The target is Activator of Hsp90 ATPase 1 family protein, from Flavobacteriaceae, with the sequence MIPIVVKIETNASKEKIWQAITEVNQMTKWFFEKIPDFEAKVGFETSFNVKSTTRDFYHQWKVKEVMLYERISYAWNYKDIIGESLSVFEIEDVDGKSILTISCFGLESLPKNIPEFTRESCLGGWNYFANRLKEYLEK

The binder is a nanobody, numbered, like the target, sequentially along the chain shown; its starting sequence is EVQLVESGGGLVQPGGSLRLSCVGSGRTESIFIMGWYRQAPGQEPEFLARITRSGSAEYADSVKGRFTISRDLAKSTVYLQMDYLKPEDTAVYYCNASIGFGAVIAWGQGTQVTVSS

A model of the two together, with the target as the first chain:
């Protein structure tokens, strides 16, 4: 399936972007505020609950790849919900600016009857977080 | 950020109707699910209705057939039409906005609805 892809262009350095997406005290400023801990280390696991209007979404993440200042990916599933996606963050320099690309693979494995998991909903969610990250980086 | 403001509450007699509005401002283009809740004193909030950006609506059984959620995307506004109101519907009514991944990103301040003779 075609992944969701969202891109951020910023003057922030690759190092600053890396810190914003891997240090939990920064991640909680633009991403989920309930993230309890995070380490950019292959095999690191974290989980947290986000209660929506009708159910609990117990997020479960496991870091899959780490290339310092370049790339991090983690598997993303939910307690008691079938399916798993992969989120990939990639940082590159292009013409004196940094580009962060966020790709989300495997959304088709999640239940189709849960509106929070539709492609439209997830694309909206990534756009929301990406815009918050861009503002955070450029403050 | 996204900010939400409810309006349209008030005092109404049993059997009457009210239409609540929830106006969003800020980065409202990311909002894909908006919902209505109510809370009576000393109780946990009760889910009433939600609507997706595509227009699919879901209702709590307690209000199905009496309450109708709708939206105006151009005005970033969601509405709750409440018909055949009962004293049990007395509460503060809140709207919220959420995105994918189960994240609620904004709540309104609430609007009081009182159903009393």
């Amino acid at each position: 399936m075609i992944p969701i892809v969202v891109k951020i262009e910023t003057n922030a350095s690759k190092e600053k972007i890396w810190q914003a997406i891997t240090e939990v005290n920064q991640m909680t400023k633009w991403f989920f505020e309930k993230i309890p801990d995070f380490e950019a280390k292959v095999g690191f696991e974290t989980s947290f609950n986000v209660k929506s209007t009708t159910r609990d979404f117990y997020h479960q993440w496991k870091v899959k790849e780490v290339m310092l200042y370049e790339r991090i990916s983690y598997a993303w599933n939910y307690k008691d919900i079938i399916g798993e996606s992969l989120s990939v963050f990639e940082i590159e320099d292009v013409d004196g600016k940094s580009i962060l690309t966020i790709s989300c693979f495997g959304l088709e494995s999640l239940p189709k009857n849960i509106p929070e998991f539709t492609r439209e909903s997830c694309l909206g969610g990534w756009n929301y977080f990406a815009n918050r990250l861009k503002e955070y980086l450029e403050k | 950020e996204v900010q939400l403001v409810e309006s349209g509450g008030g005092l109404v007699q049993p059997g009457g109707s009210l239409r609540l509005s929830c106006v969003g401002s800020g980065r409202t283009e990311s909002i894909f699910i908006m919902g209505w809740y109510r809370q009576a004193p000393g109780q946990e909030p009760e889910f009433l209705a939600r609507i997706t950006r595509s227009g699919s609506a879901e209702y709590a059984d307690s209000v199905k057939g009496r309450f109708t959620i709708s939206r105006d995307l151009a005005k970033s506004t969601v509405y709750l039409q409440m018909d055949y109101l009962k004293p049990e519907d007395t509460a503060v009514y809140y709207c919220n906005a959420s995105i994918g991944f189960g994240a609620v990103i904004a709540w309104g301040q609430g609007t009081q609805v009182t159903v009393s003779s």

Structures and outcomes alike are computed here, and none has been measured in the laboratory.

The first candidate carries the substitution R27H in CDR1 of the binder. In the starting design, R27 forms a salt bridge with target E135. Predicted affinity stays essentially where it was, so the starting design remains the current lead. H27 has no lasting contact with the target. The lost salt bridge probably contributes little, as might be expected if it is exposed to water.

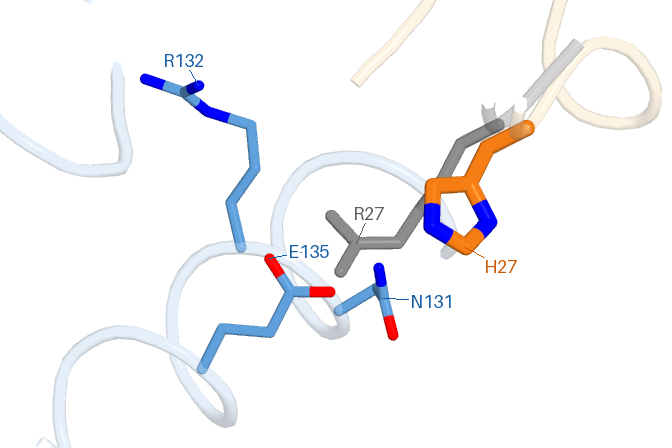
Close-up of R27H, with the old side chain in gray, the new one in orange and target residues N131, R132 and E135 in blue. Throughout, dashed lines are the polar contacts of just the one model drawn; only those that persist from model to model count as bonds in the text.

The next substitution, F101L, lies in CDR3. The binder's F101 packs against target F32, W76, C122, G125, W126 and F129, and its backbone hydrogen-bonds to H59. By the score, the candidate is superior to the starting design, and L101 is carried forward. Leucine gives up target F32 but keeps the rest of that hydrophobic surface, while its backbone now bonds to Y78 and to the backbone of E116. Nearby, binder T52 reaches P115, A103 reaches F129, and the backbone of G102 bonds to H59. The smaller side chain may let the loop settle more closely.

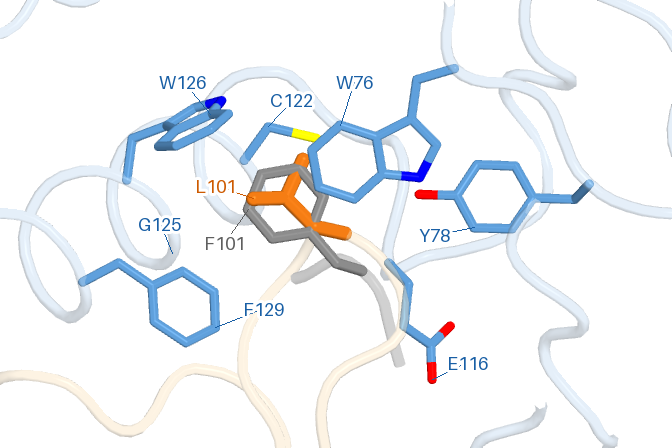
Close-up of F101L, with target residues W76, Y78, E116, C122, G125, W126 and F129.

Four substitutions arrive together in the following candidate: S30N and F32N in CDR1, and L101F and A103L in CDR3. In the current lead, binder S30 packs on Y128, F32 on E120 and S121, L101 on the pocket just described, and A103 on target F32 and F129. Predicted affinity rises again, and all four changes are kept. N30 now rests on G124. N32 still packs on E120 and S121 and adds a hydrogen bond to S121. F101 regains target F32 and the backbone bond to H59, though not C122, and L103 covers Y128 and F129. A polar residue at 32 and a larger hydrophobic one at 103 both suit their surroundings, but the gain belongs to the set and cannot be divided among its members.

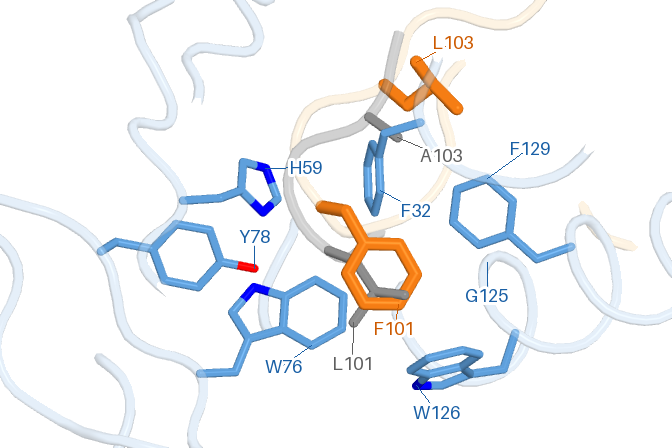
Close-up of L101F and A103L, with target residues F32, H59, W76, Y78, G125, W126 and F129.

Near the end of CDR3, I105 packs on target Y128, and the substitution here is I105L. Predicted affinity falls steeply, and the isoleucine stays. L105 still packs on Y128, and the neighbouring changes are small: N30 moves from G124 to Y128, and binder I99 loses G124. These contacts do not account for so large a drop. Leucine is equally greasy but branches differently, so the fit of the side chain may matter here more than its hydrophobicity.

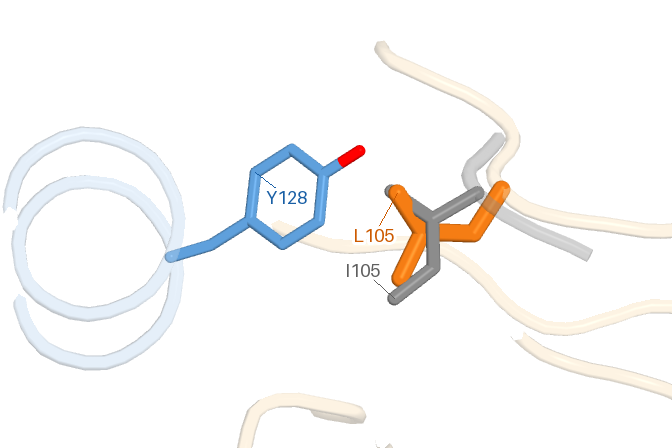
Close-up of I105L, with target residue Y128.

With N30D, the CDR1 asparagine that packs on G124 becomes an acid of nearly the same size. The candidate is inferior by the score, plainly though not drastically, and N30 is retained. D30 packs on N127 and Y128 instead, while the R27 salt bridge with E135 disappears and L103 lets go of Y128. Since size hardly changes, the added negative charge is the likely problem, on a target surface that already presents acids such as E120.

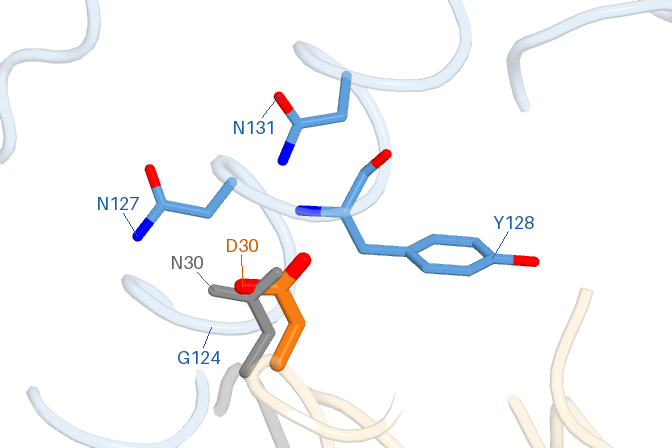
Close-up of N30D, with target residues G124, N127, Y128 and N131.

Position 101 changes again in F101W, which replaces the phenylalanine seated among target F32, W76, G125, W126 and F129. Much weaker binding is predicted, and F101 remains in the current lead. W101 keeps all of those neighbours and adds C122, with its backbone now bonded to S121 rather than H59. Elsewhere, though, N32 loses its hydrogen bond to S121 and its packing on E120, and binder I33 loses P115. The bulkier indole probably fills its own site at the expense of CDR1.

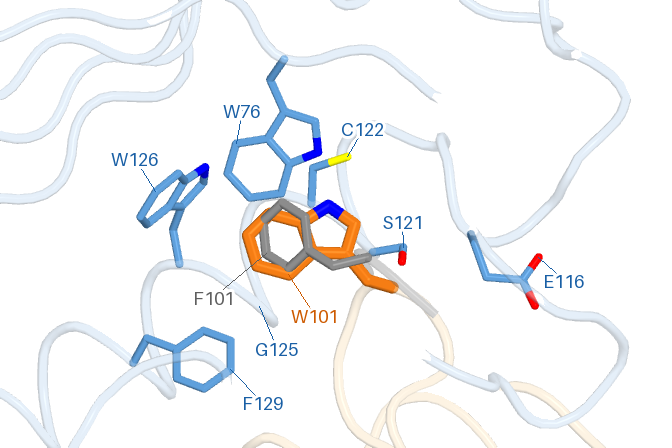
Close-up of F101W, with target residues W76, E116, S121, C122, G125, W126 and F129.

Another group of four follows: R27L, N30R and I33Y in CDR1, with G102Q in CDR3. Before the change, R27 pairs with E135, N30 packs on G124, I33 packs on P115 and E116, and G102 lies lightly against V50, K51, S52, F57 and E116. Predicted affinity drops far below that of the current lead, which is left unaltered. The model gives no reliable placement for the new side chains, so no contact can be blamed. Replacing glycine with a long glutamine in a close-fitting spot is one plausible source of trouble, but the four effects cannot be separated.

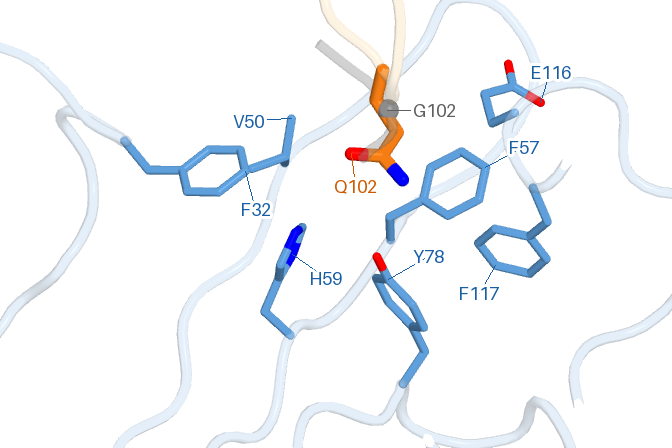
Close-up of G102Q, with target residues F32, V50, F57, H59, Y78, E116 and F117.

Two conservative substitutions in CDR3, S98T and V104I, make up the next candidate. S98 has no lasting contact with the target, and V104 only grazes T53. By the score this candidate is superior, and both changes join the current lead. T98 comes lightly against S52 and E116, while I104 packs on S52. Some contacts vanish at the same time: the salt bridge from R27 to E135, I99 on G124, and L103 on Y128. The extra hydrophobic bulk at 104 may help, although the pair was made together and the share of each is unknown.

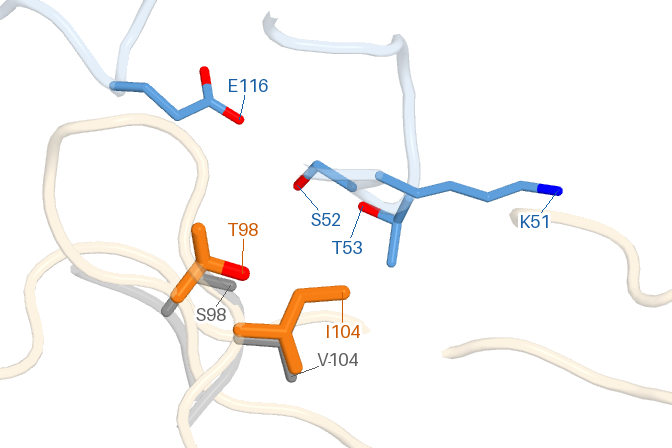
Close-up of V104I and S98T, with target residues K51, S52, T53 and E116.

N32Y brings an aromatic ring to CDR1 at the place where N32 packs on E120 and S121 and hydrogen-bonds to S121. Predicted affinity falls by a wide margin, so N32 is kept. Y32 packs on the same two residues and also on P115, and the backbone of G100 gains a bond to S121, yet the side chain's own hydrogen bond is gone. Losing that polar contact is the likeliest cost, with the ring's size perhaps adding to it.

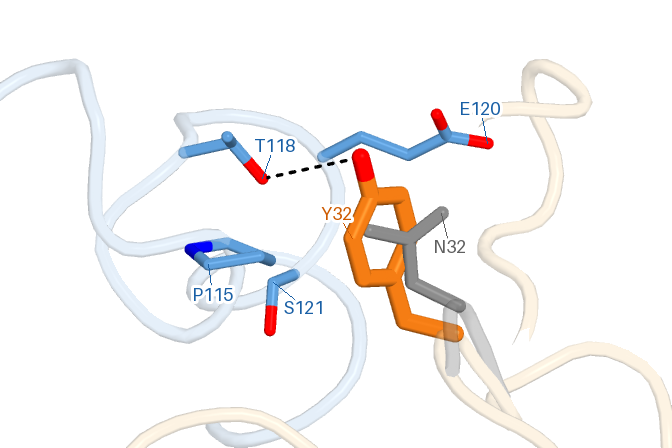
Close-up of N32Y, with target residues P115, T118, E120 and S121.

The candidate that follows combines N30G in CDR1, T52S in CDR2, and L103N and I105H in CDR3. In the current lead, N30 packs on G124, T52 lightly touches P115, L103 packs on F129, and I105 packs on Y128. The outcome is far inferior by the score, and none of the four is adopted. No dependable contacts are modelled for the new residues. Two of the changes put polar side chains where hydrophobic ones face target aromatics, which probably hurts, but the group does not show which change matters most.

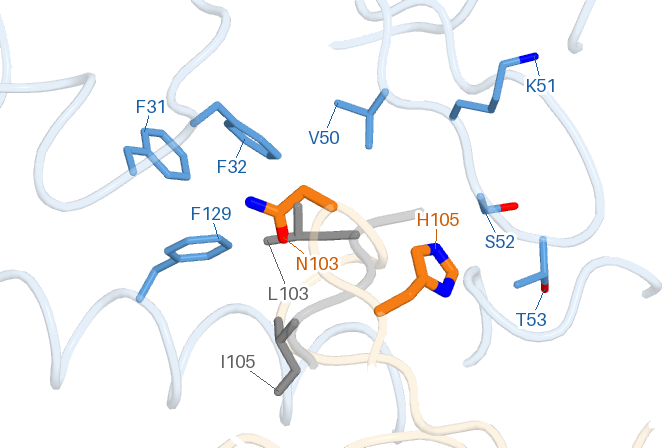
Close-up of L103N and I105H, with target residues F31, F32, V50, K51, S52, T53 and F129.

T98S and F101L are paired next, both in CDR3. T98 lies lightly against S52 and E116, whereas F101 fills the site lined by target F32, W76, G125, W126 and F129. Predicted affinity is very much lower, and both original residues stay. F101L was favorable on the starting design, so its effect may depend on the residues around it, now including L103 and I104. Without a trustworthy placement for either new side chain, and with two changes made at once, this remains a conjecture.

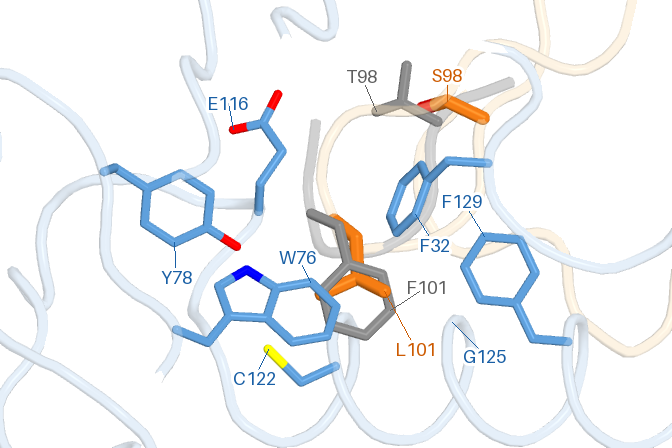
Close-up of F101L and T98S, with target residues F32, W76, Y78, E116, C122, G125 and F129.

In T98A and I105T, two CDR3 side chains become smaller: T98, beside S52 and E116, and I105, on Y128. The computed result is again a large loss, and the current lead stands. The model does not settle the new contacts. Threonine is smaller and more polar than isoleucine, so it should cover Y128 less well, though T98A may share the blame.

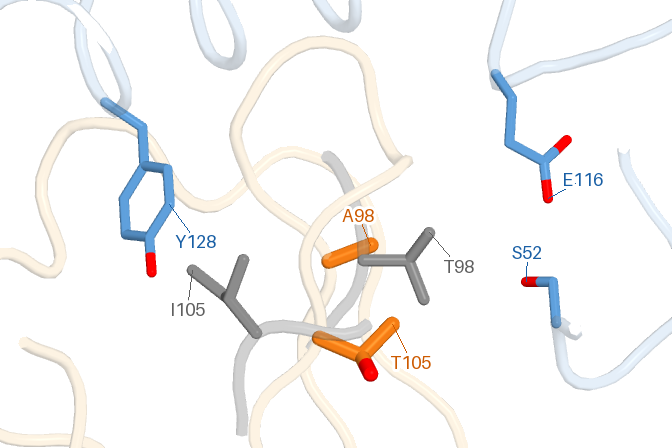
Close-up of I105T and T98A, with the variant laid onto the earlier design's pose and target residues S52, E116 and Y128.

N30T returns to the CDR1 position that packs on G124. The score barely distinguishes this candidate from the current lead, which keeps its asparagine. T30 packs on G124 just as N30 does, and the salt bridge between R27 and E135 reappears without visible benefit. A small, uncharged polar side chain seems to be enough here.

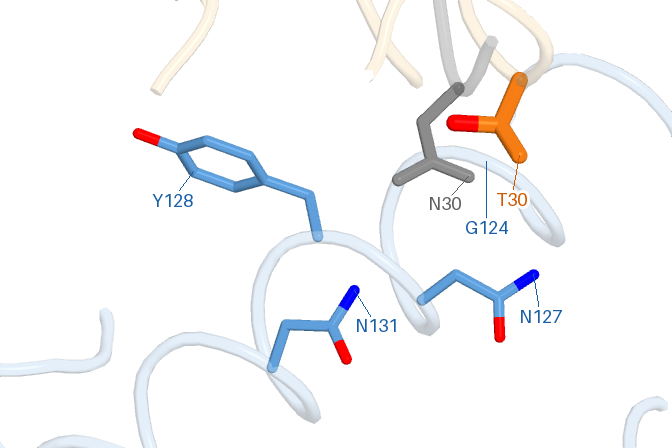
Close-up of N30T, with target residues G124, N127, Y128 and N131.

With N30Q, the same asparagine on G124 gains length but keeps its amide. Predicted affinity is once more about equal, and N30 stays. Q30 spreads over G124, N127 and Y128, while I99 regains G124, L103 regains Y128, and F101 touches H59. The wider contact brings no predicted gain, perhaps because a longer, flexible side chain pays more to be held in place.

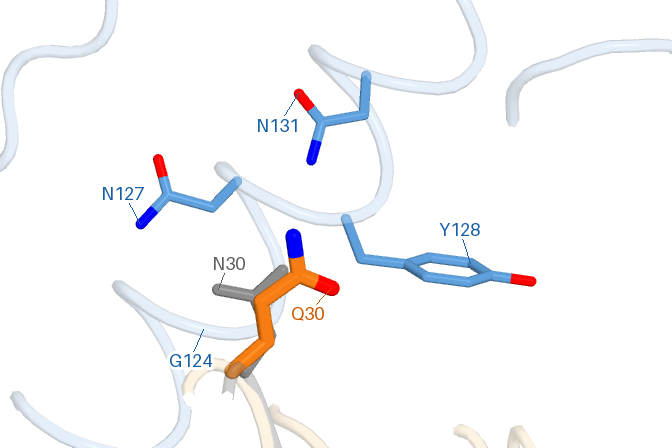
Close-up of N30Q, with target residues G124, N127, Y128 and N131.

The next pair is N30S in CDR1 and I99F in CDR3. N30 packs on G124, and I99 packs on G125 and Y128. A severe loss of affinity is predicted, and neither substitution is taken up. S30 makes no lasting contact, whereas F99 keeps its neighbours and adds G124, and F101 adds C122. The contacts at 99 therefore do not explain the drop; the phenylalanine may be too large for its surroundings, but N30S changes alongside it.

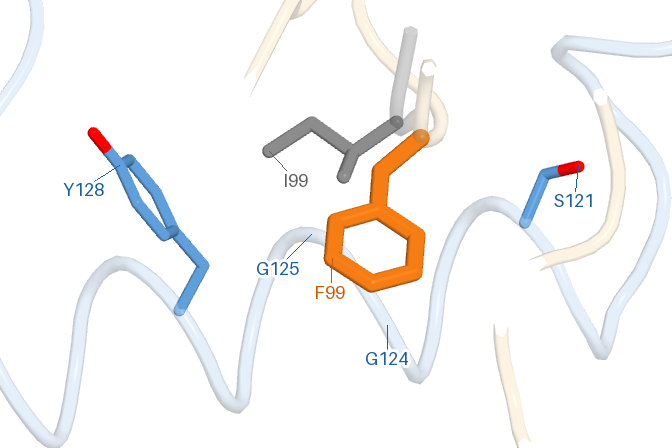
Close-up of I99F, with target residues S121, G124, G125 and Y128.

N30S and N32F in CDR1 come with G102S and L103P in CDR3. The residues replaced are N30 on G124, N32 on E120 and S121 with its hydrogen bond to S121, G102 with a backbone bond to S52, and L103 on F129. By the score this candidate is far inferior, and the current lead is unchanged. The new contacts cannot be read with confidence. Proline restricts the backbone and could disturb the loop, yet any of the four may contribute.

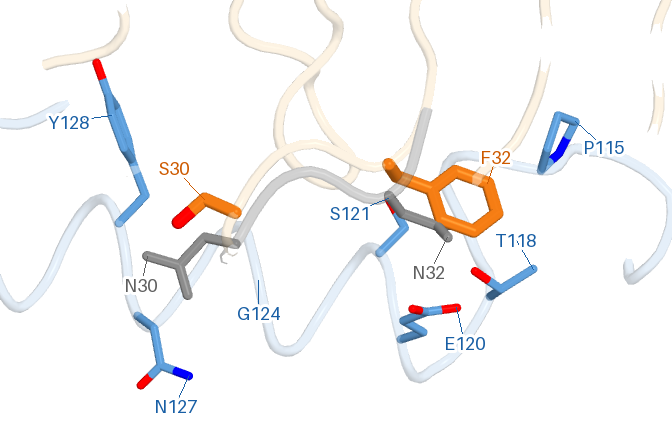
Close-up of N32F and N30S, with target residues P115, T118, E120, S121, G124, N127 and Y128.

N32L isolates position 32 again, replacing the asparagine that packs on E120 and S121 and hydrogen-bonds to S121. Predicted affinity falls heavily, and N32 holds its place. L32 still packs on both residues, and L103 even regains Y128, but leucine cannot form the side-chain hydrogen bond. Its loss is again the most likely reason.

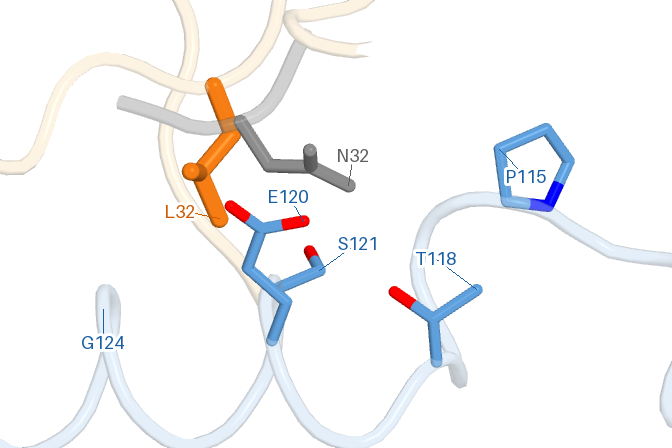
Close-up of N32L, with target residues P115, T118, E120, S121 and G124.

N32F and I33L change neighbouring CDR1 residues: N32, with its contacts to E120 and S121, and I33, which packs on P115 and E116. The candidate ranks far below the current lead, and neither change is kept. F32 packs on P115, E120 and S121 without the hydrogen bond, and L33 keeps E116 but loses P115. R50 also leaves P115, and the backbone of F101 loses H59, while the regained salt bridge from R27 to E135 does not compensate. The missing polar contact at 32 fits the result, though I33L may add to it.

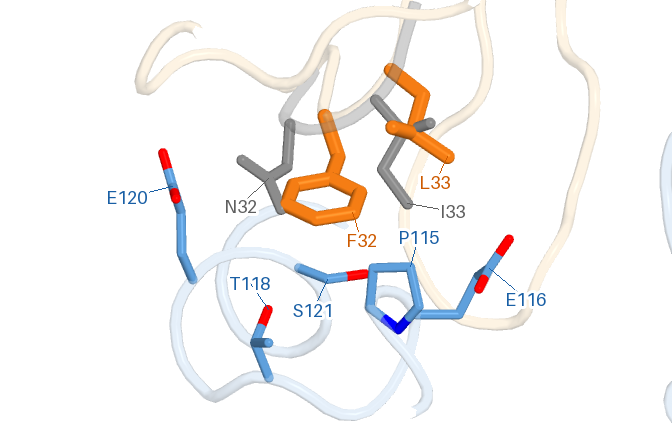
Close-up of N32F and I33L, with target residues P115, E116, T118, E120 and S121.

The best design overall is therefore the lead formed when S98T and V104I joined S30N, F32N and A103L, with phenylalanine at 101 as in the starting design. Its predicted affinity is far higher than that of the starting design, and its sequence is EVQLVESGGGLVQPGGSLRLSCVGSGRTENINIMGWYRQAPGQEPEFLARITRSGSAEYADSVKGRFTISRDLAKSTVYLQMDYLKPEDTAVYYCNATIGFGLIIAWGQGTQVTVSS

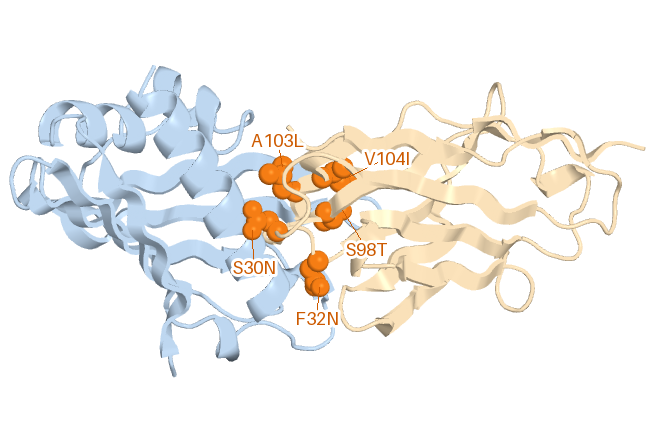
The whole final complex, with the target in pale blue, the binder in pale orange and the side chains that differ from the start as orange spheres.

Taken together, the predictions favor a binder that presents a hydrophobic CDR3 to the target's aromatic surface and a compact polar residue to S121. At 101, phenylalanine suits the site formed by target F32, W76, G125, W126 and F129; tryptophan is strongly disfavored, and leucine looks good only in the starting background. At 105, isoleucine on Y128 is preferred, since even leucine costs a great deal, and histidine and threonine appear only in poor combinations. At 32, asparagine is favored for its hydrogen bond to S121, and tyrosine and leucine each fail alone despite packing on the same residues. Position 30 is more tolerant: asparagine, threonine and glutamine score alike, but a negative charge is best avoided. Leucine at 103 and isoleucine at 104 belong to favorable combinations, as does threonine at 98, though none was tested alone. It also seems prudent to keep I33, I99 and G102, whose replacements appear only in groups that score badly. In the final model R50 forms a salt bridge with E116, a sensible charge match that no substitution tests. The salt bridge from R27 to E135, by contrast, comes and goes with little sign of benefit. More broadly, added contacts are a poor guide here: several larger side chains touch more of the target and are still predicted to bind no better, or much worse.